The target is a glutathione S-transferase from an unclassified Hyphomicrobium: MRLIGILRSPYVRRTAVSLNVMGIPFELDAVPVFDKPERVTPHNPLTRVPALVLDDGEALIDSSVILDYLDEIAGPEKRLVSERGAERRHVLKLTTVALGAVDKAVWSAYEYRFRPAEIVHKPWVRHNDAQVVAGFTYLDAIAAKLGENEWMAGTQRMSQADITTAVGFTFAQIVRPNLGLAEKAPNVARFAARCEALGPFKAAAIPS

The starting design is an 80-residue minibinder: MDLFEKLAKKMSLRELFDYIMAVVANEFADELKEAGMDEDEFFEFLKKNLSDEELKEFLRRLYEENREQFDRFYDFLYGM

Backbone model:
Amino acid sequence: MRLIGILRSPYVRRTAVSLNVMGIPFELDAVPVFDKPERVTPHNPLTRVPALVLDDGEALIDSSVILDYLDEIAGPEKRLVSERGAERRHVLKLTTVALGAVDKAVWSAYEYRFRPAEIVHKPWVRHNDAQVVAGFTYLDAIAAKLGENEWMAGTQRMSQADITTAVGFTFAQIVRPNLGLAEKAPNVARFAARCEALGPFKAAAIPS
Amino acid sequence: MDLFEKLAKKMSLRELFDYIMAVVANEFADELKEAGMDEDEFFEFLKKNLSDEELKEFLRRLYEENREQFDRFYDFLYGM
């Protein structure tokens, strides 16, 4: 399997960390999409990362579809989203909150990255930033109740809620430093630090 | 030439202010809230009370106090 994208993307990184946790071997094809879009377009008509190229040449997009497939092939003991019932719904809800907060951190960051400076629309940035803070403060109330070996969704093992929360929080701190997220979500900050110290996260660390 | 000087050559004082505040606004949040002032009003206040040279020096001090975080923010967004 070949994972296309760079680990600075939270969508690529949540996929890479998940592959590591499941013990699924892959090659990282570190394509900076904004610099080399022609390396991505053959696999994704939206020219977005990640794309996962299977051994038969099939390409899967986006990170959520890729991770749904990986759960299918990993099986019941290694899947990161619980198979059914209330536990599944809880894992998905927390993952959705974390991913939605990450999406809004991206929207605020891209306002600065891609807009000419004179037309950055700060009310839109503030709107998006408020949703970043709301998402991580919601998750913080859950993280506040966790012991050292407990997981966000109350699962027996690490779930997609844990990976996406930790990867998302690390990303959001880098691109939205003005929000003071570690102060506003101190329990998520501690939880993310615990995750980032684990082998699967270190093996997919954001490069310096 | 450090990153601040590179940006200061390319940007207006308004643009430079906006990029610095994208990193450091949280440090002013309580003060601006108590003054009843948003970031745009804060810029106009600074512009009204400082010369361009003084405003540039104020922004340089903010950059220097937050250099590691600002350089990381910029490199992450633009070094892709």

Binder helix 2 lies against target Y112, A117, K122 and N178. Helix 4 covers a hydrophobic patch formed by target F171, I174, V175 and P177, and also reaches R8 and R113. Every structure and effect here is predicted, and none rests on measurement. Each mutant is compared with the incumbent, the best design so far.

## Mutant 1

Problem: What do R14K in helix 2 and Y78F in helix 4 do together?

Solution: Computed binding goes up, and both are kept. Binder K14, like the arginine, sits near the positive target K122. Without its hydroxyl, the ring at 78 touches target Y112 as well as R113, while binder Y19 loses a hydrogen bond to the Y112 backbone. Neither change can be credited alone.

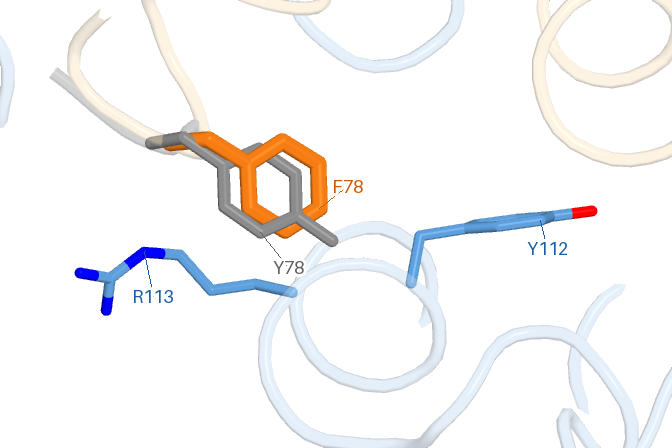
Y78F beside target Y112 and R113, with the old side chain gray, the new one orange and target residues blue. Each close-up shows one of several predicted models, with close polar atoms joined by dashes; the text follows the consensus of the predictions, so the two can differ.

## Mutant 2

Problem: Does shortening an amide in helix 4, Q69N, matter?

Solution: Predicted binding is essentially unchanged, so the incumbent stays. Glutamine rests against target P177 and asparagine does not, suggesting that this contact contributes little.

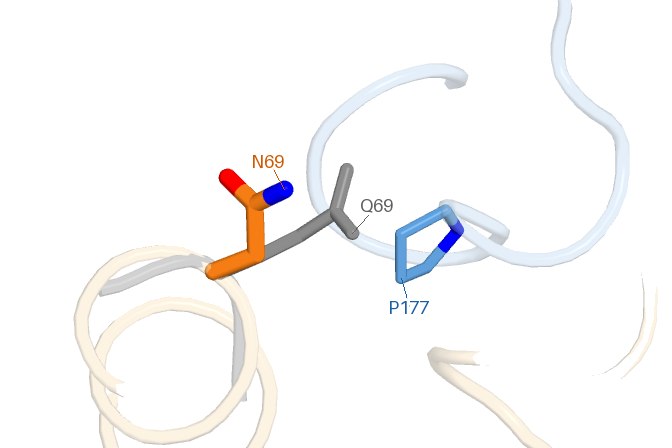
Q69N with target P177.

## Mutant 3

Problem: How does D18Q, removing a charge from helix 2, fare?

Solution: It scores above the incumbent and replaces it. The salt bridge to target K122 becomes a hydrogen bond, and glutamine also reaches target A117, bonding to its backbone. That extra attachment may repay the lost charge pair.

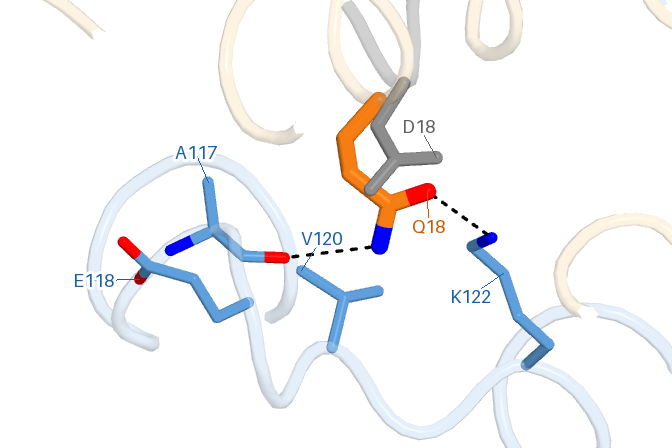
D18Q among target A117, E118, V120 and K122.

## Mutant 4

Problem: What follows from Y19V and M21N, both in helix 2?

Solution: Computed binding goes down sharply. Valine loses the tyrosine's contact with target A117, while position 21 only grazes the target either way. Both new residues also suit helices less well, which may add to the cost.

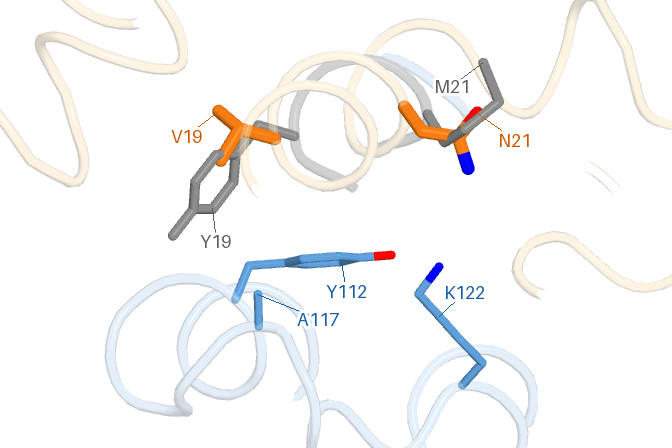
Y19V and M21N with target Y112, A117 and K122.

## Mutant 5

Problem: What happens when M11W puts a large ring in a binder loop?

Solution: The mutant comes out behind in the prediction. Neither side chain holds a contact with the target. Binder Q18 gains neighbors but loses its hydrogen bond to target K122, so the effect may be indirect.

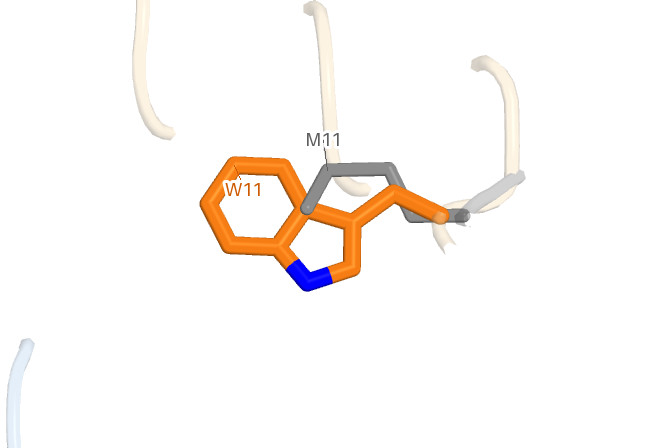
M11W, with no target residue near enough to draw.

## Mutant 6

Problem: How do Q18D and A22V in helix 2 combine with F73W in helix 4?

Solution: Predicted binding is improved, and all three carry forward. Binder D18 recovers its salt bridge to target K122. V22 keeps alanine's contact with target Y112 and adds P177 and a backbone hydrogen bond with N178. W73 still covers target V175 and P177, reaches Y112, and donates a hydrogen bond to the V175 backbone, which a phenyl ring cannot do. Since Q18D undoes an earlier gain, the two larger side chains plausibly supply the benefit, though neither is tested alone.

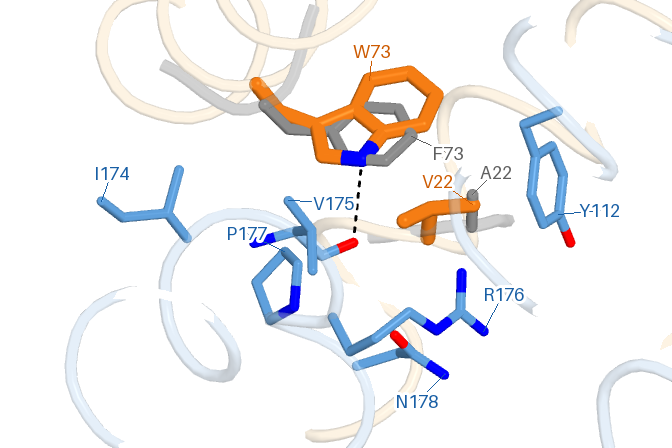
F73W and A22V with target Y112, I174, V175, R176, P177 and N178.

## Mutant 7

Problem: What does the added hydroxyl of F76Y do in helix 4?

Solution: The mutant scores about level with the incumbent, and F76 stays. Both rings nestle among target R8, F171, I174, V175 and I206. Tyrosine adds a hydrogen bond to the R8 backbone, perhaps only offsetting the cost of taking its hydroxyl out of water.

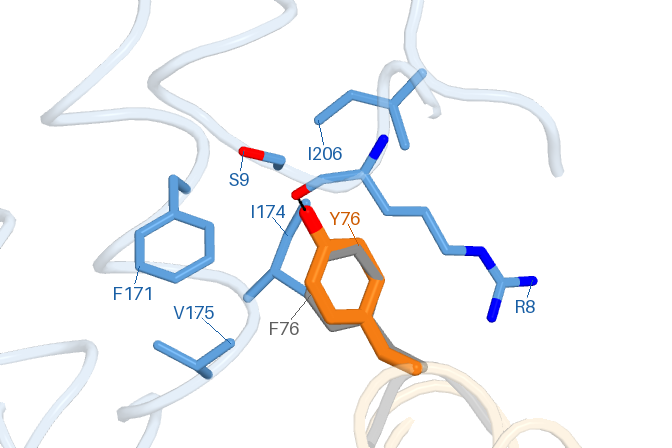
F76Y amid target R8, S9, F171, I174, V175 and I206.

## Mutant 8

Problem: How does helix 4 respond to W73E?

Solution: Predicted binding is greatly reduced. The complex is too uncertain for new contacts to be read. Glutamate probably cannot replace tryptophan's cover of target V175 and P177, and its side chain offers no donor for the backbone bond.

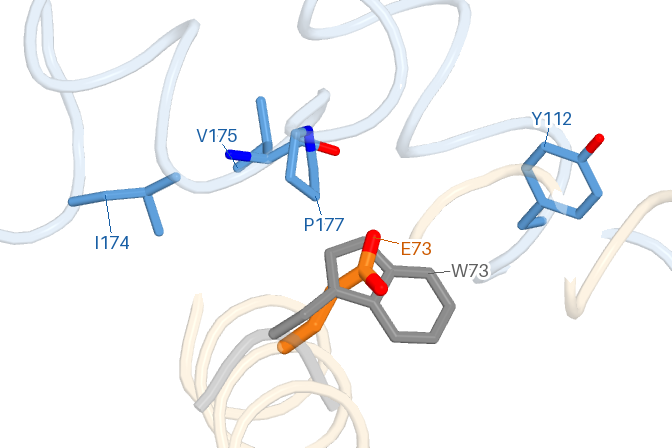
W73E with target Y112, I174, V175 and P177.

## Mutant 9

Problem: What does the loop change M11W do in the present incumbent?

Solution: This time it comes out ahead in the prediction and is kept. Tryptophan now leans on target A117, where methionine makes no lasting contact. Binder Y19 also regains its bond to the target Y112 backbone and reaches V120. A change's value can depend on the surrounding sequence.

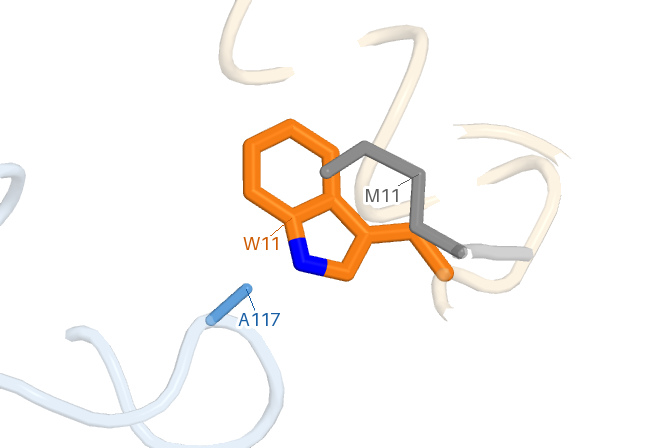
M11W beside target A117.

## Mutant 10

Problem: What comes of reversing a charge in helix 2 with E15K?

Solution: It scores far below the incumbent. Lysine removes an apparent repulsion with target E118 but loses the contact there too, keeping only A117. Binder W11 and Y19 let go of target A117 and V120, respectively, so looser packing may outweigh any electrostatic gain.

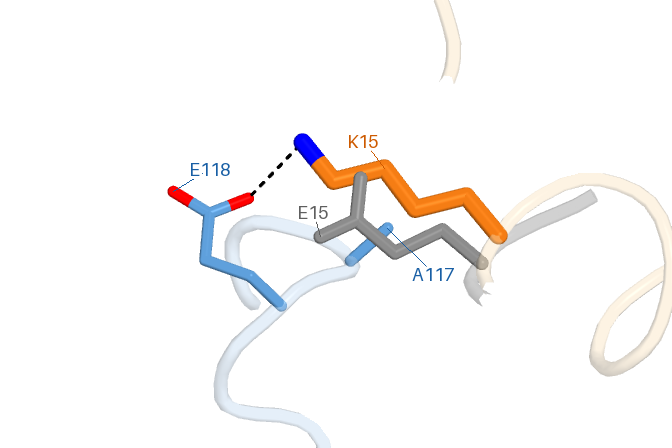
E15K near target A117 and E118.

## Mutant 11

Problem: What results from Y19F in helix 2 with W73F and F78K in helix 4?

Solution: Computed binding drops steeply. The phenylalanines cannot keep the hydrogen bonds to the target Y112 and V175 backbones, and F19 merely brushes Y112. K78 bonds to target R113 through its backbone but sets a positive charge beside it. Any of the three could contribute.

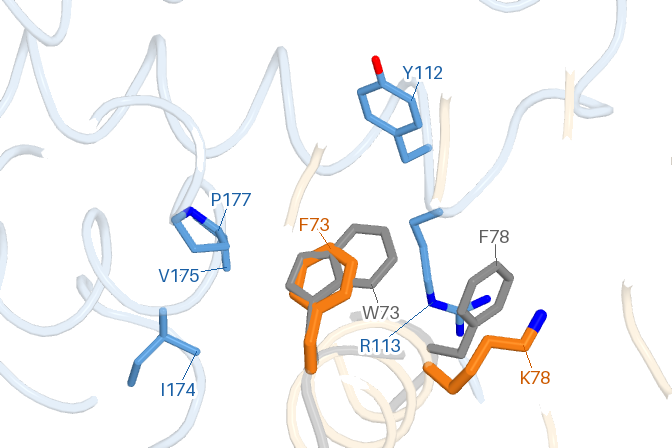
W73F and F78K with target Y112, R113, I174, V175 and P177.

## Mutant 12

Problem: How do Y19L in helix 2, D75W in helix 4 and M80L at the tail fare?

Solution: They come out far behind in the prediction. L19 loses all of tyrosine's contacts, W75 lies against target R8 without aspartate's salt bridge, and position 80 moves from target Y110 and F171 to D35. The individual costs cannot be separated.

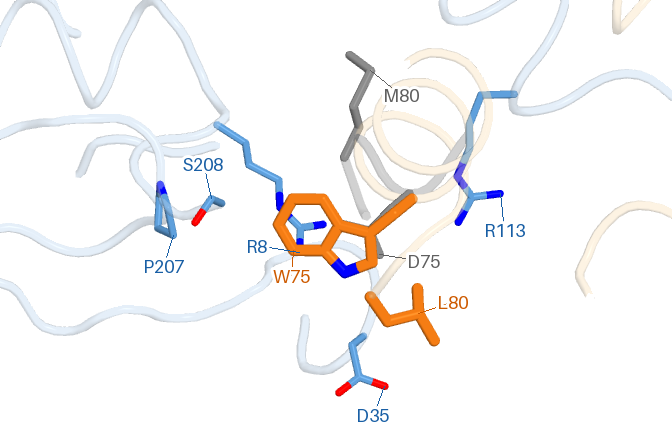
M80L and D75W with target R8, D35, R113, P207 and S208, the old binder overlaid on the new pose.

## Mutant 13

Problem: What is the effect of L77F in helix 4?

Solution: Predicted binding is much reduced. The ring keeps target A109 and R113 but trades Y112 for V175. Binder F76 loses target I206, and binder E39 its salt bridge to K122, hinting that the added bulk shifts the binder.

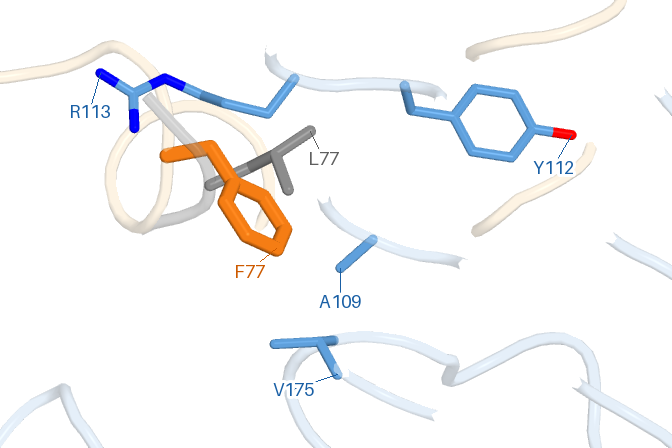
L77F among target A109, Y112, R113 and V175.

## Mutant 14

Problem: Does lengthening an acid in helix 2, D18E, matter?

Solution: Computed binding goes far down. The salt bridge to target K122 survives, but close packing there is lost, as are neighboring contacts with target A117, E118 and V120. Length alone is no explanation, since the equally long glutamine helps in an earlier incumbent. Perhaps pairing a longer acid with K122 displaces the helix.

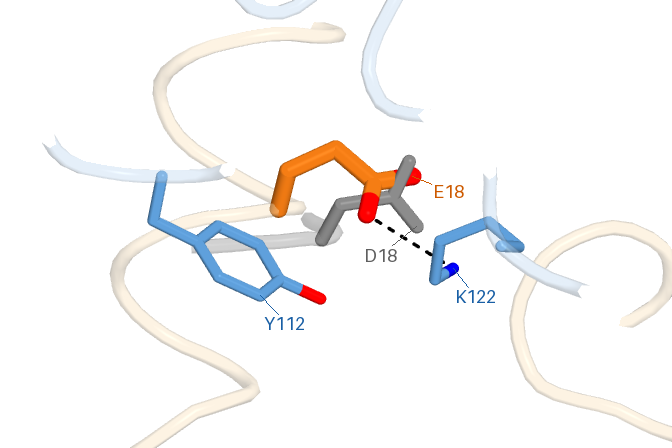
D18E with target Y112 and K122.

## Mutant 15

Problem: What does swapping an acid for a ring, D75F, do in helix 4?

Solution: The mutant scores below the incumbent. The backbone hydrogen bond to target R8 remains but the salt bridge goes, suggesting that this arginine prefers an acidic partner here.

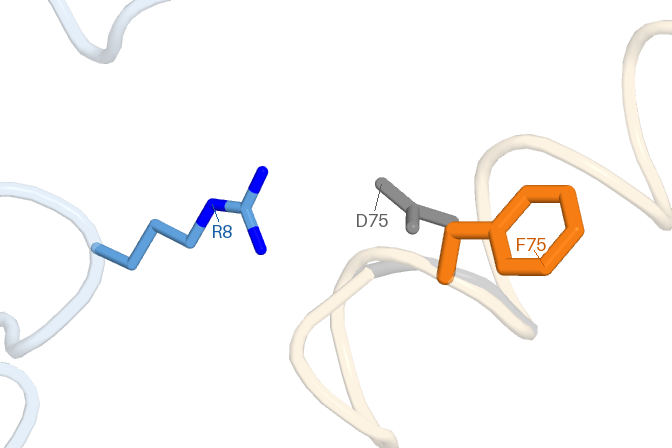
D75F beside target R8.

## What the predictions favor

The best design is mutant 9, which carries M11W, R14K, A22V, F73W and Y78F and has a confidently modelled interface, with predicted binding far above the start: MDLFEKLAKKWSLKELFDYIMVVVANEFADELKEAGMDEDEFFEFLKKNLSDEELKEFLRRLYEENREQFDRWYDFLFGM

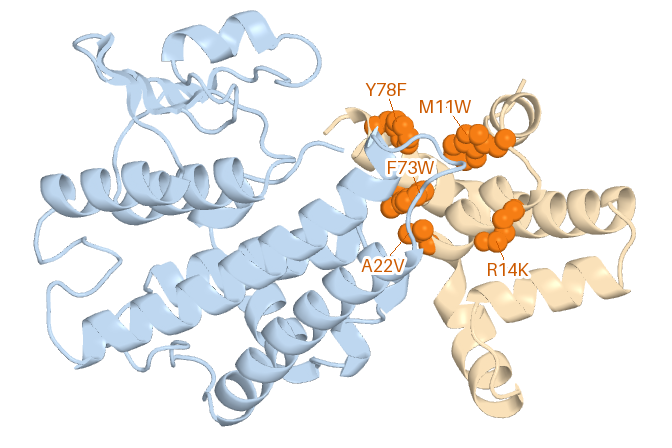
The final complex, with the target pale blue, the binder pale orange and side chains that differ from the start as orange spheres.

On binder helix 4, the predictions favor aromatic cover for the hydrophobic patch: tryptophan at 73, which also bonds to the target backbone, and phenylalanine or tyrosine at 76. They prefer leucine at 77 and aspartate at 75, facing target R8. On helix 2, they favor glutamate at 15 and aspartate at 18, facing target K122, with glutamine at 18 ahead in an earlier background. Binder Y19, V22 and F78 are supported only by combined changes, and W11 helps only when it reaches target A117.

The predictions argue against an acid at 73, a phenyl ring at 75 or 77, lysine at 15 and glutamate at 18. Every mutant that replaces Y19 also falls far behind, so that tyrosine is best retained.